Minibinder substitutions against flagellar protein FlgN

The target was flagellar protein FlgN from Sphingomonadales.

Target sequence: MSTTHETIAGQVGTLLHKLEMLIDEAVSCGAELTAALPRARVEAKLPAVVGQHSLDTLSEAVQSLVAARRQTVATHKHLDKVRELMGLPVISFGEESPKPDDKVFTTGAARTDHLRIAA

Starting binder sequence: HERSSRDLRRELADMMREIARPMKAVAGAIQKLLAFGDPEEQERLRSIIEKLEKEAAKLEAMADRLRS

In silico complex, binder last:
Amino acid sequence: MSTTHETIAGQVGTLLHKLEMLIDEAVSCGAELTAALPRARVEAKLPAVVGQHSLDTLSEAVQSLVAARRQTVATHKHLDKVRELMGLPVISFGEESPKPDDKVFTTGAARTDHLRIAA
Amino acid sequence: HERSSRDLRRELADMMREIARPMKAVAGAIQKLLAFGDPEEQERLRSIIEKLEKEAAKLEAMADRLRS
Repeated sequence: MSTTHETIAGQVGTLLHKLEMLIDEAVSCGAELTAALPRARVEAKLPAVVGQHSLDTLSEAVQSLVAARRQTVATHKHLDKVRELMGLPVISFGEESPKPDDKVFTTGAARTDHLRIAA
Repeated sequence: HERSSRDLRRELADMMREIARPMKAVAGAIQKLLAFGDPEEQERLRSIIEKLEKEAAKLEAMADRLRS
């Protein structure tokens, strides 16, 4: 009964799963903000230059999150191979249900009146 | 078939570092999102950044211990 390596592999798998969920939530929030900013500018009848820096920043953030997502997919495949070498079952993404905790990535996508639009 | 336990510890340590990298990248991306939140959202996002950086550091420390 191997407990030390199994415990460590389990901890890594749990952290990887949490990171994957966090990244997807952040990507979703970034996309919602990216859609909301130009709509809010048009509704407020503001010049097109308003919010350009914000859109640039959002684009960079989403790109970074997608790159991080690509890395987590590669690392997950690496963990699966290590688990096979240890004789453990291949990871199931649903082994521990994601907890529907408070949304730590709740952006202002549902409410545009509190968006900060920097010039 | 010789030192398979050492080989597994090395692989686990390598993976811990592989996870720590994207954790830091996500924290950086969330930092950029701070500007768009109201004060309550900013506080929540800062808490997430702090947790990500702390967990990444723990993974790197665990990786170092596994390789020793």

Nothing here was measured, and all structures and effects on binding came from a structure prediction model.

The first design carried P39V, in the binder's second helix. Swapping in valine was predicted to leave binding about as strong as before. Neither side chain held a steady contact with the target, which probably explains the tolerance. Elsewhere, binder L12 gained target V82, while binder L45 and I48 lost their packing around target V104 and F105. The starting sequence remained the current lead.

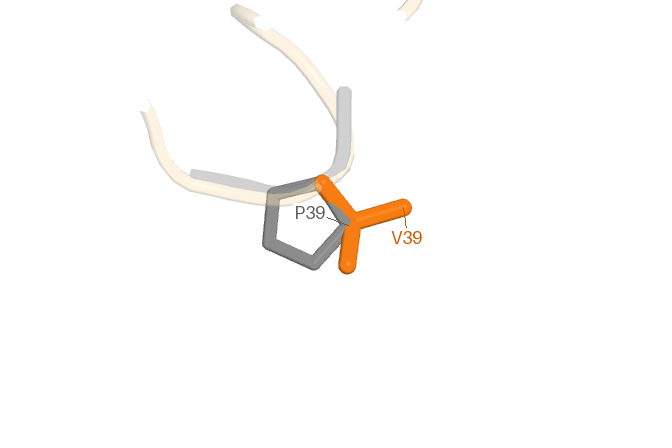
P39V, with the old binder laid onto the new pose and no target residue near enough to draw; close-ups show the old side chain in gray, the new one in orange and target residues in blue. These views use one predicted model apiece and draw its polar contacts as dashes; the text goes by what most predictions agree on, which may be fewer bonds.

R44E, also in the second helix, was expected to weaken the complex greatly. The arginine had rested against target K103 and V104, and with glutamate the model could not place the binder reliably. The substitution shortened the side chain and reversed its charge, but there were no dependable new contacts to show which mattered. It was not kept.

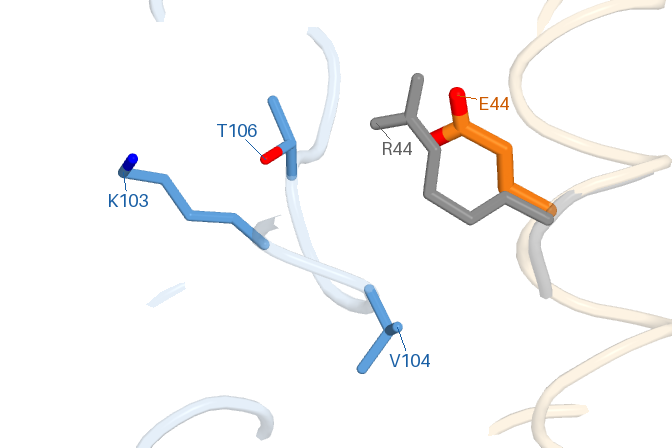
R44E, with the variant laid onto the earlier pose beside target K103, V104 and T106.

In the loop between the binder's helices, G37A greatly increased predicted affinity. Glycine had only grazed target R116, and alanine had no consistent partner, so direct contact did not explain the gain. Alanine restricts the backbone more than glycine and may have steadied the turn. Along the first helix, binder L12, M15 and E18 gained packing against target V82, V12 and H78, respectively, while binder E11 lost target V82 and binder I48 lost target F105. This design became the current lead.

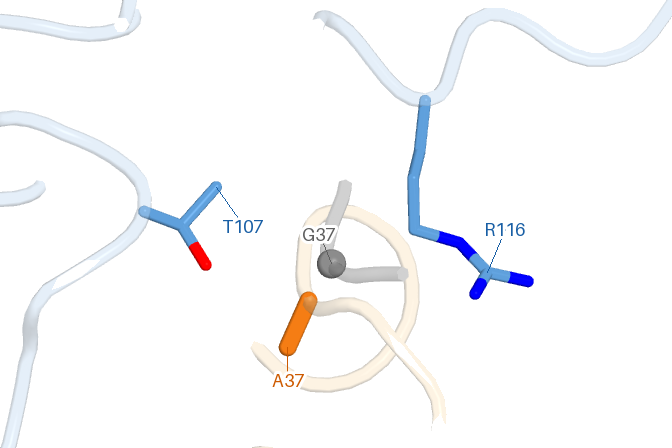
G37A, shown with target T107 and R116.

Swapping in L33W, in the first helix, made for a much weaker predicted binder than the current lead. Leucine had touched target A61 and F105, whereas tryptophan spread across target A26, C29, G30, L33, L58, A61 and L65. The binder also shifted, and its E18, P22 and V26 lost their packing against target H78, T72 and L22, respectively. The bulky ring probably found room only by displacing the rest of the helix. Leucine was retained.

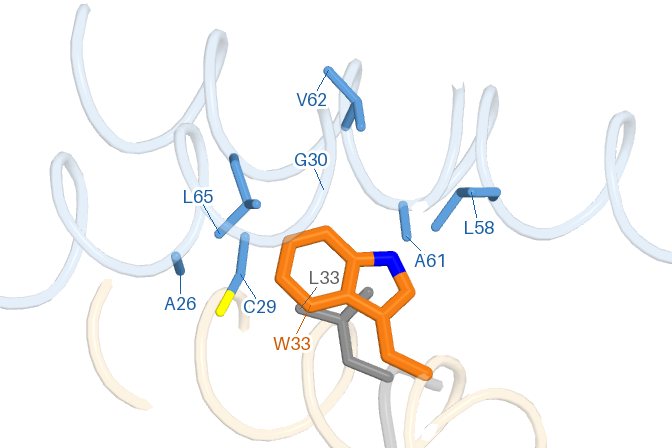
L33W among target A26, C29, G30, L58, A61, V62 and L65.

R44E was then tried with G37A in place, and was again expected to weaken the complex severely. In the current lead, the arginine only brushed target K103, V104 and T106. Glutamate instead lay against target H78 and hydrogen-bonded to it, in a shifted pose that separated binder R9, L12 and M15 from target H5, A9 and V82, respectively. The new bond apparently could not make up for the disturbed packing of the first helix, and arginine stayed.

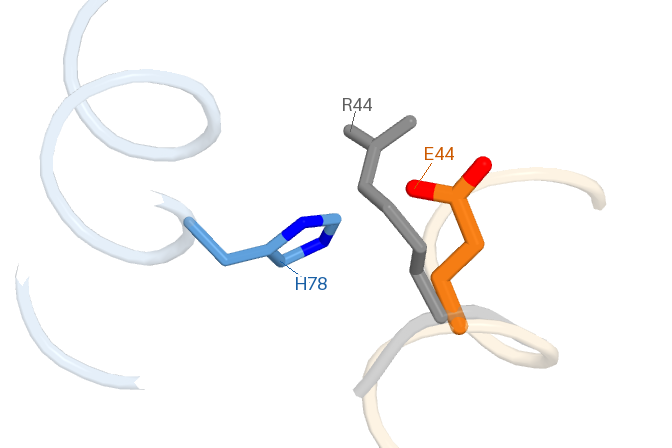
R44E and target H78, with the old binder laid onto the new pose.

Near the start of the binder's first helix, S5Y sharply decreased modelled affinity. Serine had made only glancing contact with target H5, and the tyrosine design had no trustworthy placement on the target. A large aromatic ring may have been hard to accommodate there, although the contacts did not establish a cause. The substitution was dropped.

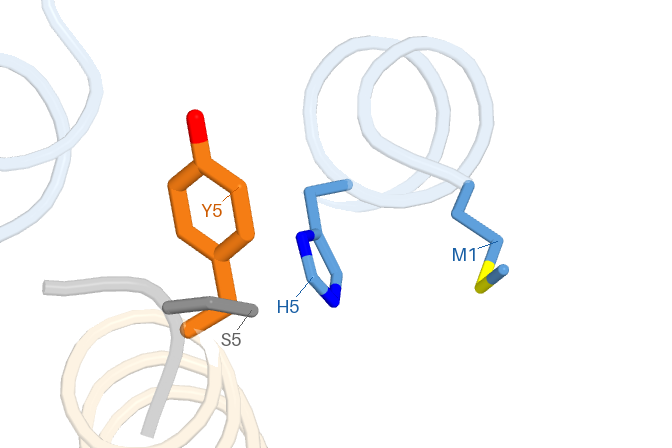
S5Y, shown with target M1 and H5.

Swapping in R21L, midway along the first helix, was predicted to give a weaker binder. Arginine had lightly touched target Q71, while leucine found no lasting partner. Binder L8, P22 and L33 also lost contact with target H5, T72 and F105, respectively. A long polar side chain may suit this edge of the interface because it can reach the glutamine and offer a hydrogen bond, which leucine's cannot. The current lead was unchanged.

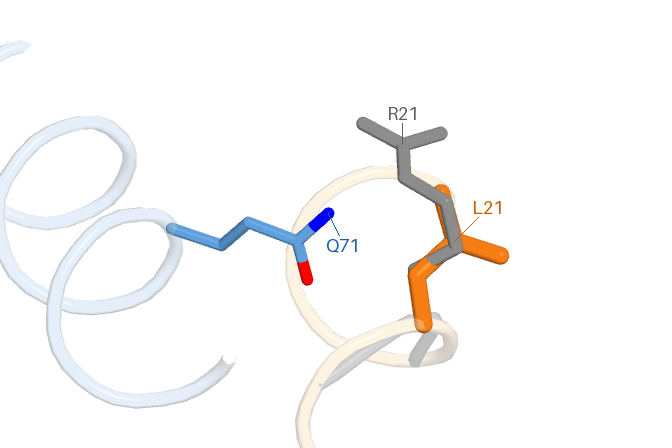
R21L, shown with target Q71.

The next design combined L12Y+F36H+D38Q, the first two in the first helix and the third in the following loop. Together they were expected to weaken the complex greatly. At binder position 12, tyrosine kept leucine's contacts with target I8, A9 and V82 but exchanged target H5 for M86. Binder F36 had sat against target L33, S54 and L58, whereas histidine hydrogen-bonded to target S54 and lay against S54, T57 and L58. At binder position 38, a faint contact with target H114 disappeared.

The pose moved as well. Binder E18 traded its packing against target H78 for a hydrogen bond to T75, and binder R9 and M15 lost target H5 and V12. Putting more polar rings into largely hydrophobic sites may have been costly, but no single substitution could be blamed. None was carried forward.

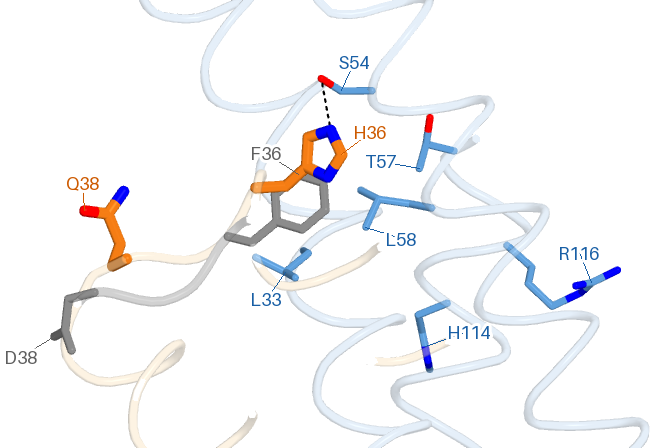
F36H and D38Q, shown with target L33, S54, T57, L58, H114 and R116.

Within the binder's first helix, P22L increased predicted affinity. Proline had contacted target L19, A68, Q71 and T72, and leucine kept all but L19. Proline lacks the backbone NH needed for a helical hydrogen bond, so the benefit plausibly came from a more regular helix that still presented a nonpolar side chain. Binder E11, I30 and L33 gained target H78, A26 and G30, respectively, while binder L8, L12 and M15 lost target H5, V82 and V12. The current lead now carried G37A+P22L.

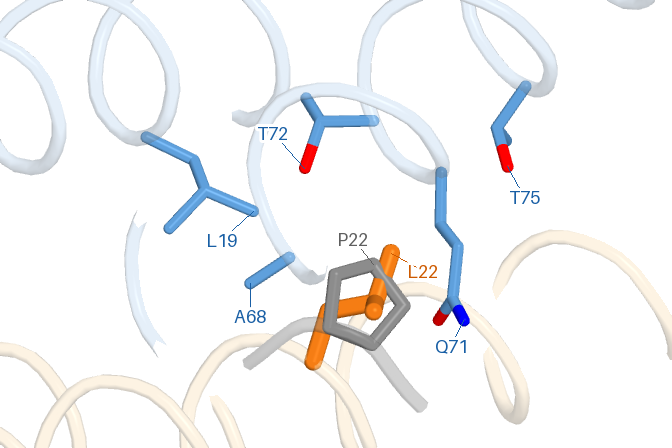
P22L beside target L19, A68, Q71, T72 and T75.

Swapping in R3L, in the binder's N-terminal loop, left a predicted binder of about equal strength. Arginine had no stable contact, whereas leucine reached target L85. Binder L8 regained target H5, and binder E11 lost target H78. A hydrophobic contact made from a probably mobile chain end seemed to add little, and the substitution was not adopted.

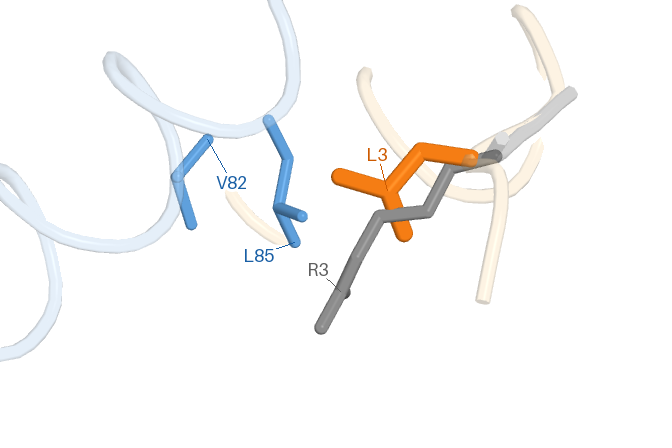
R3L, shown with target V82 and L85.

I19S+M23N+E41V changed two positions in the first helix and one in the second, and was expected to strengthen the complex. Binder I19 had packed against target L16 and T75, while serine only skimmed target L16 and L19. At binder position 23, asparagine kept methionine's contact with target L19 but not with L15. At binder position 41, valine touched target C29 more lightly than glutamate had.

Elsewhere, binder L8 gained target H5, and binder E11, M16 and F36 lost target H78, I8 and L33, respectively. These mostly diminished contacts did not explain the improvement, and the share of each substitution was unknown. All three joined G37A+P22L in the current lead.

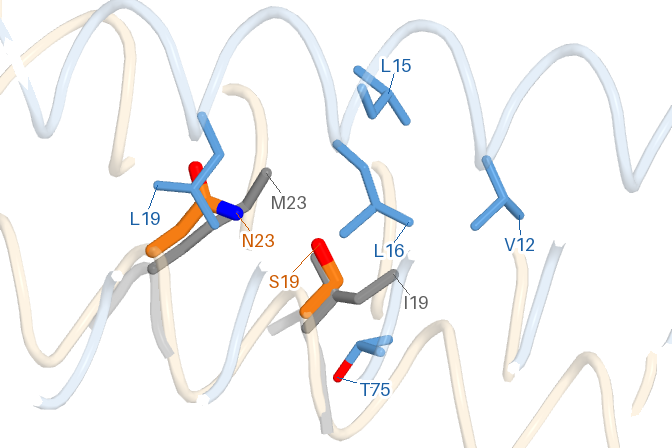
I19S and M23N, shown with target V12, L15, L16, L19 and T75.

Within the binder's second helix, L45N greatly decreased computed affinity. Leucine had nestled against target C29, which asparagine scarcely reached, and no other contacts changed. Leucine probably supplied hydrophobic cover for the cysteine, and perhaps support between the binder's own helices, that a polar amide could not replace. Leucine was kept.

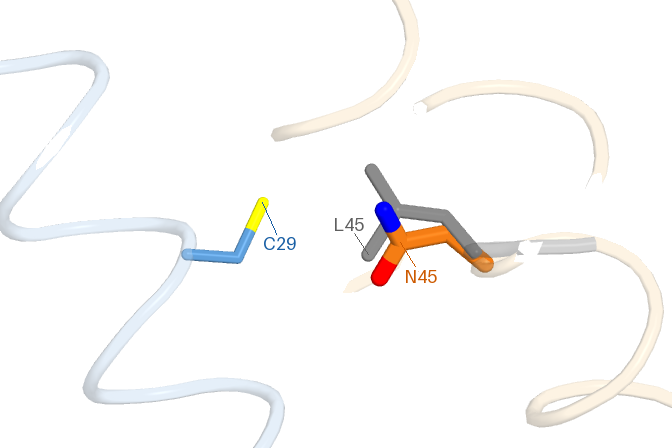
L45N beside target C29.

Swapping in L22F+A37R+L45T, spanning the first helix, the loop and the second helix, gave a far weaker predicted binder. At binder position 22, phenylalanine kept target Q71 and T72 and exchanged A68 for L19. Binder A37 had come to rest against target L33 in the current lead, and arginine lost that contact. Threonine at binder position 45 hardly touched target C29.

Binder S5 and E18 gained hydrogen bonds to target H5 and T75, but binder L33 and F36 lost target G30 and T57. The loosened contact at target C29 echoed L45N and may have contributed, although the three substitutions were not tested separately. The design was set aside.

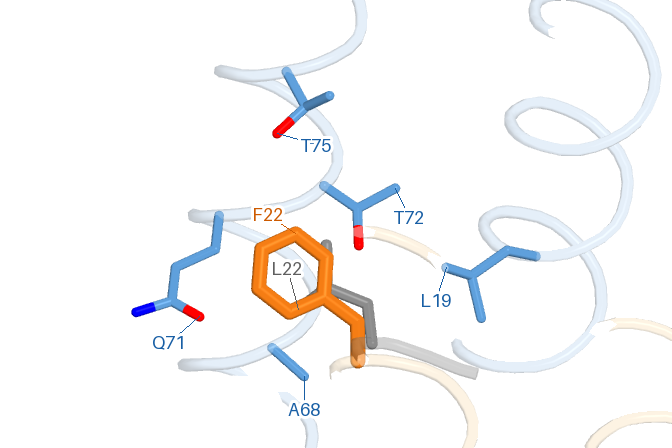
L22F beside target L19, A68, Q71, T72 and T75.

V26T, in the first helix, was expected to leave the strength of the complex essentially unchanged. Valine had contacted target L19, I23 and L65, and threonine retained only I23. The two side chains have a similar size and branched shape, which may be why a hydroxyl was tolerated in this nonpolar patch. The current lead kept valine.

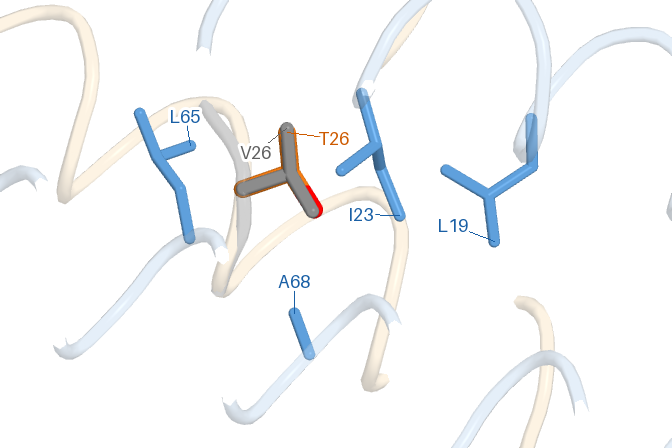
V26T, shown with target L19, I23, L65 and A68.

In the same binder helix, N23D did not appreciably alter predicted affinity. Aspartate lay against target L19 as asparagine had, and binder M16 regained target I8. The similar shape apparently preserved the fit, and the added charge may have stayed exposed to solvent. Asparagine was retained.

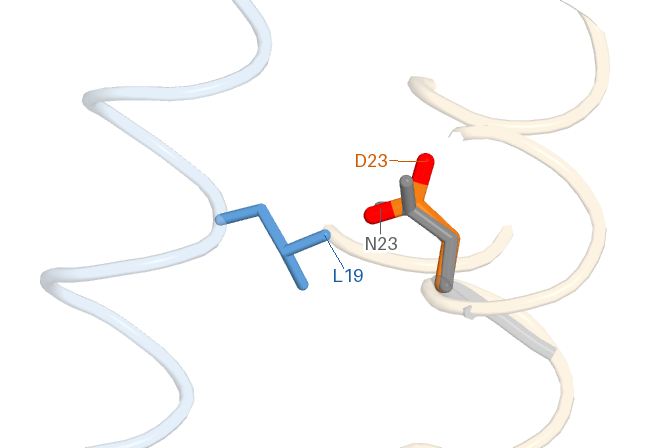
N23D beside target L19.

Swapping in E11Y+A37Y+L59I, in the first helix, the loop and the second helix, was predicted to give about as good a binder as the current lead. The pose, however, was different. Binder E11 had been at the fringe of target H78 and V82, whereas tyrosine hydrogen-bonded to target E25. Binder position 37 left target L33 for H5, V82 and M86, with a hydrogen bond to H5, and binder position 59 moved from target L15 to A68. The result therefore said little about how these side chains would fit the earlier arrangement, and they were not adopted.

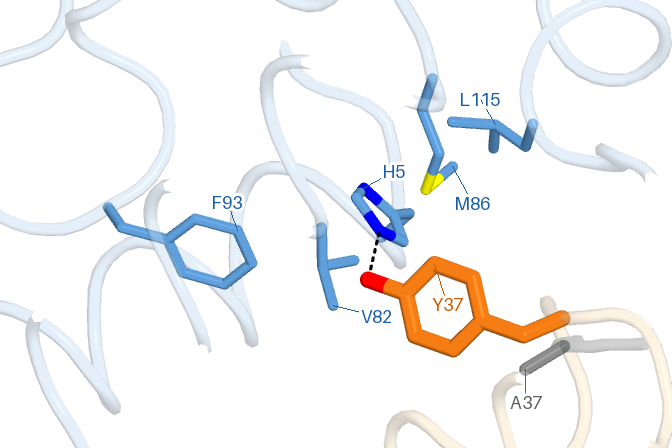
A37Y with target H5, V82, M86, F93 and L115, with the old binder laid onto the new pose.

The best design overall was I19S+P22L+M23N+G37A+E41V. It was predicted to bind far better than the starting design, and its interface was modelled with confidence.

Final binder sequence: HERSSRDLRRELADMMRESARLNKAVAGAIQKLLAFADPEVQERLRSIIEKLEKEAAKLEAMADRLRS

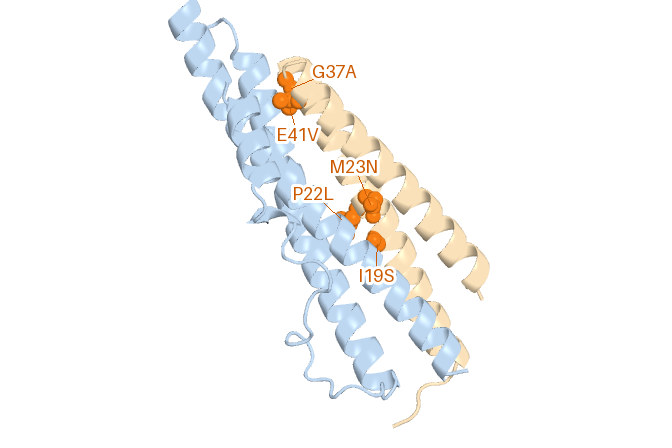
The whole final complex, with the target in pale blue, the binder in pale orange and the side chains that differ from the start as orange spheres.

The predictions favored a binder whose first helix laid a mostly nonpolar face along the target's helices. At one end, binder L8, L12, M15 and M16 covered the patch around target H5, A9, V12, L79, V82 and M86. In the middle, leucine was preferred to proline at binder position 22, against target A68, Q71 and T72, and arginine to leucine at position 21, where it ended up hydrogen-bonded to target Q71. Farther along, binder V26, I30, L33 and F36 met target I23, A26, G30 and L58, respectively. Alanine was favored over glycine at binder position 37 in the loop. The second helix contributed hydrophobic L45 against target C29, with binder I48 and L52 on target L22 and binder L59 on target L15.

Small polar side chains were acceptable at binder positions 19, 23 and 26, and the substitutions at positions 3 and 39 made little difference. The predictions disfavored tryptophan at binder position 33, tyrosine at 5, glutamate at 44 and a polar replacement at 45, as well as the combination that put more polar rings at 12 and 36. Extra local contacts or hydrogen bonds brought no predicted gain when they came with a displaced binder.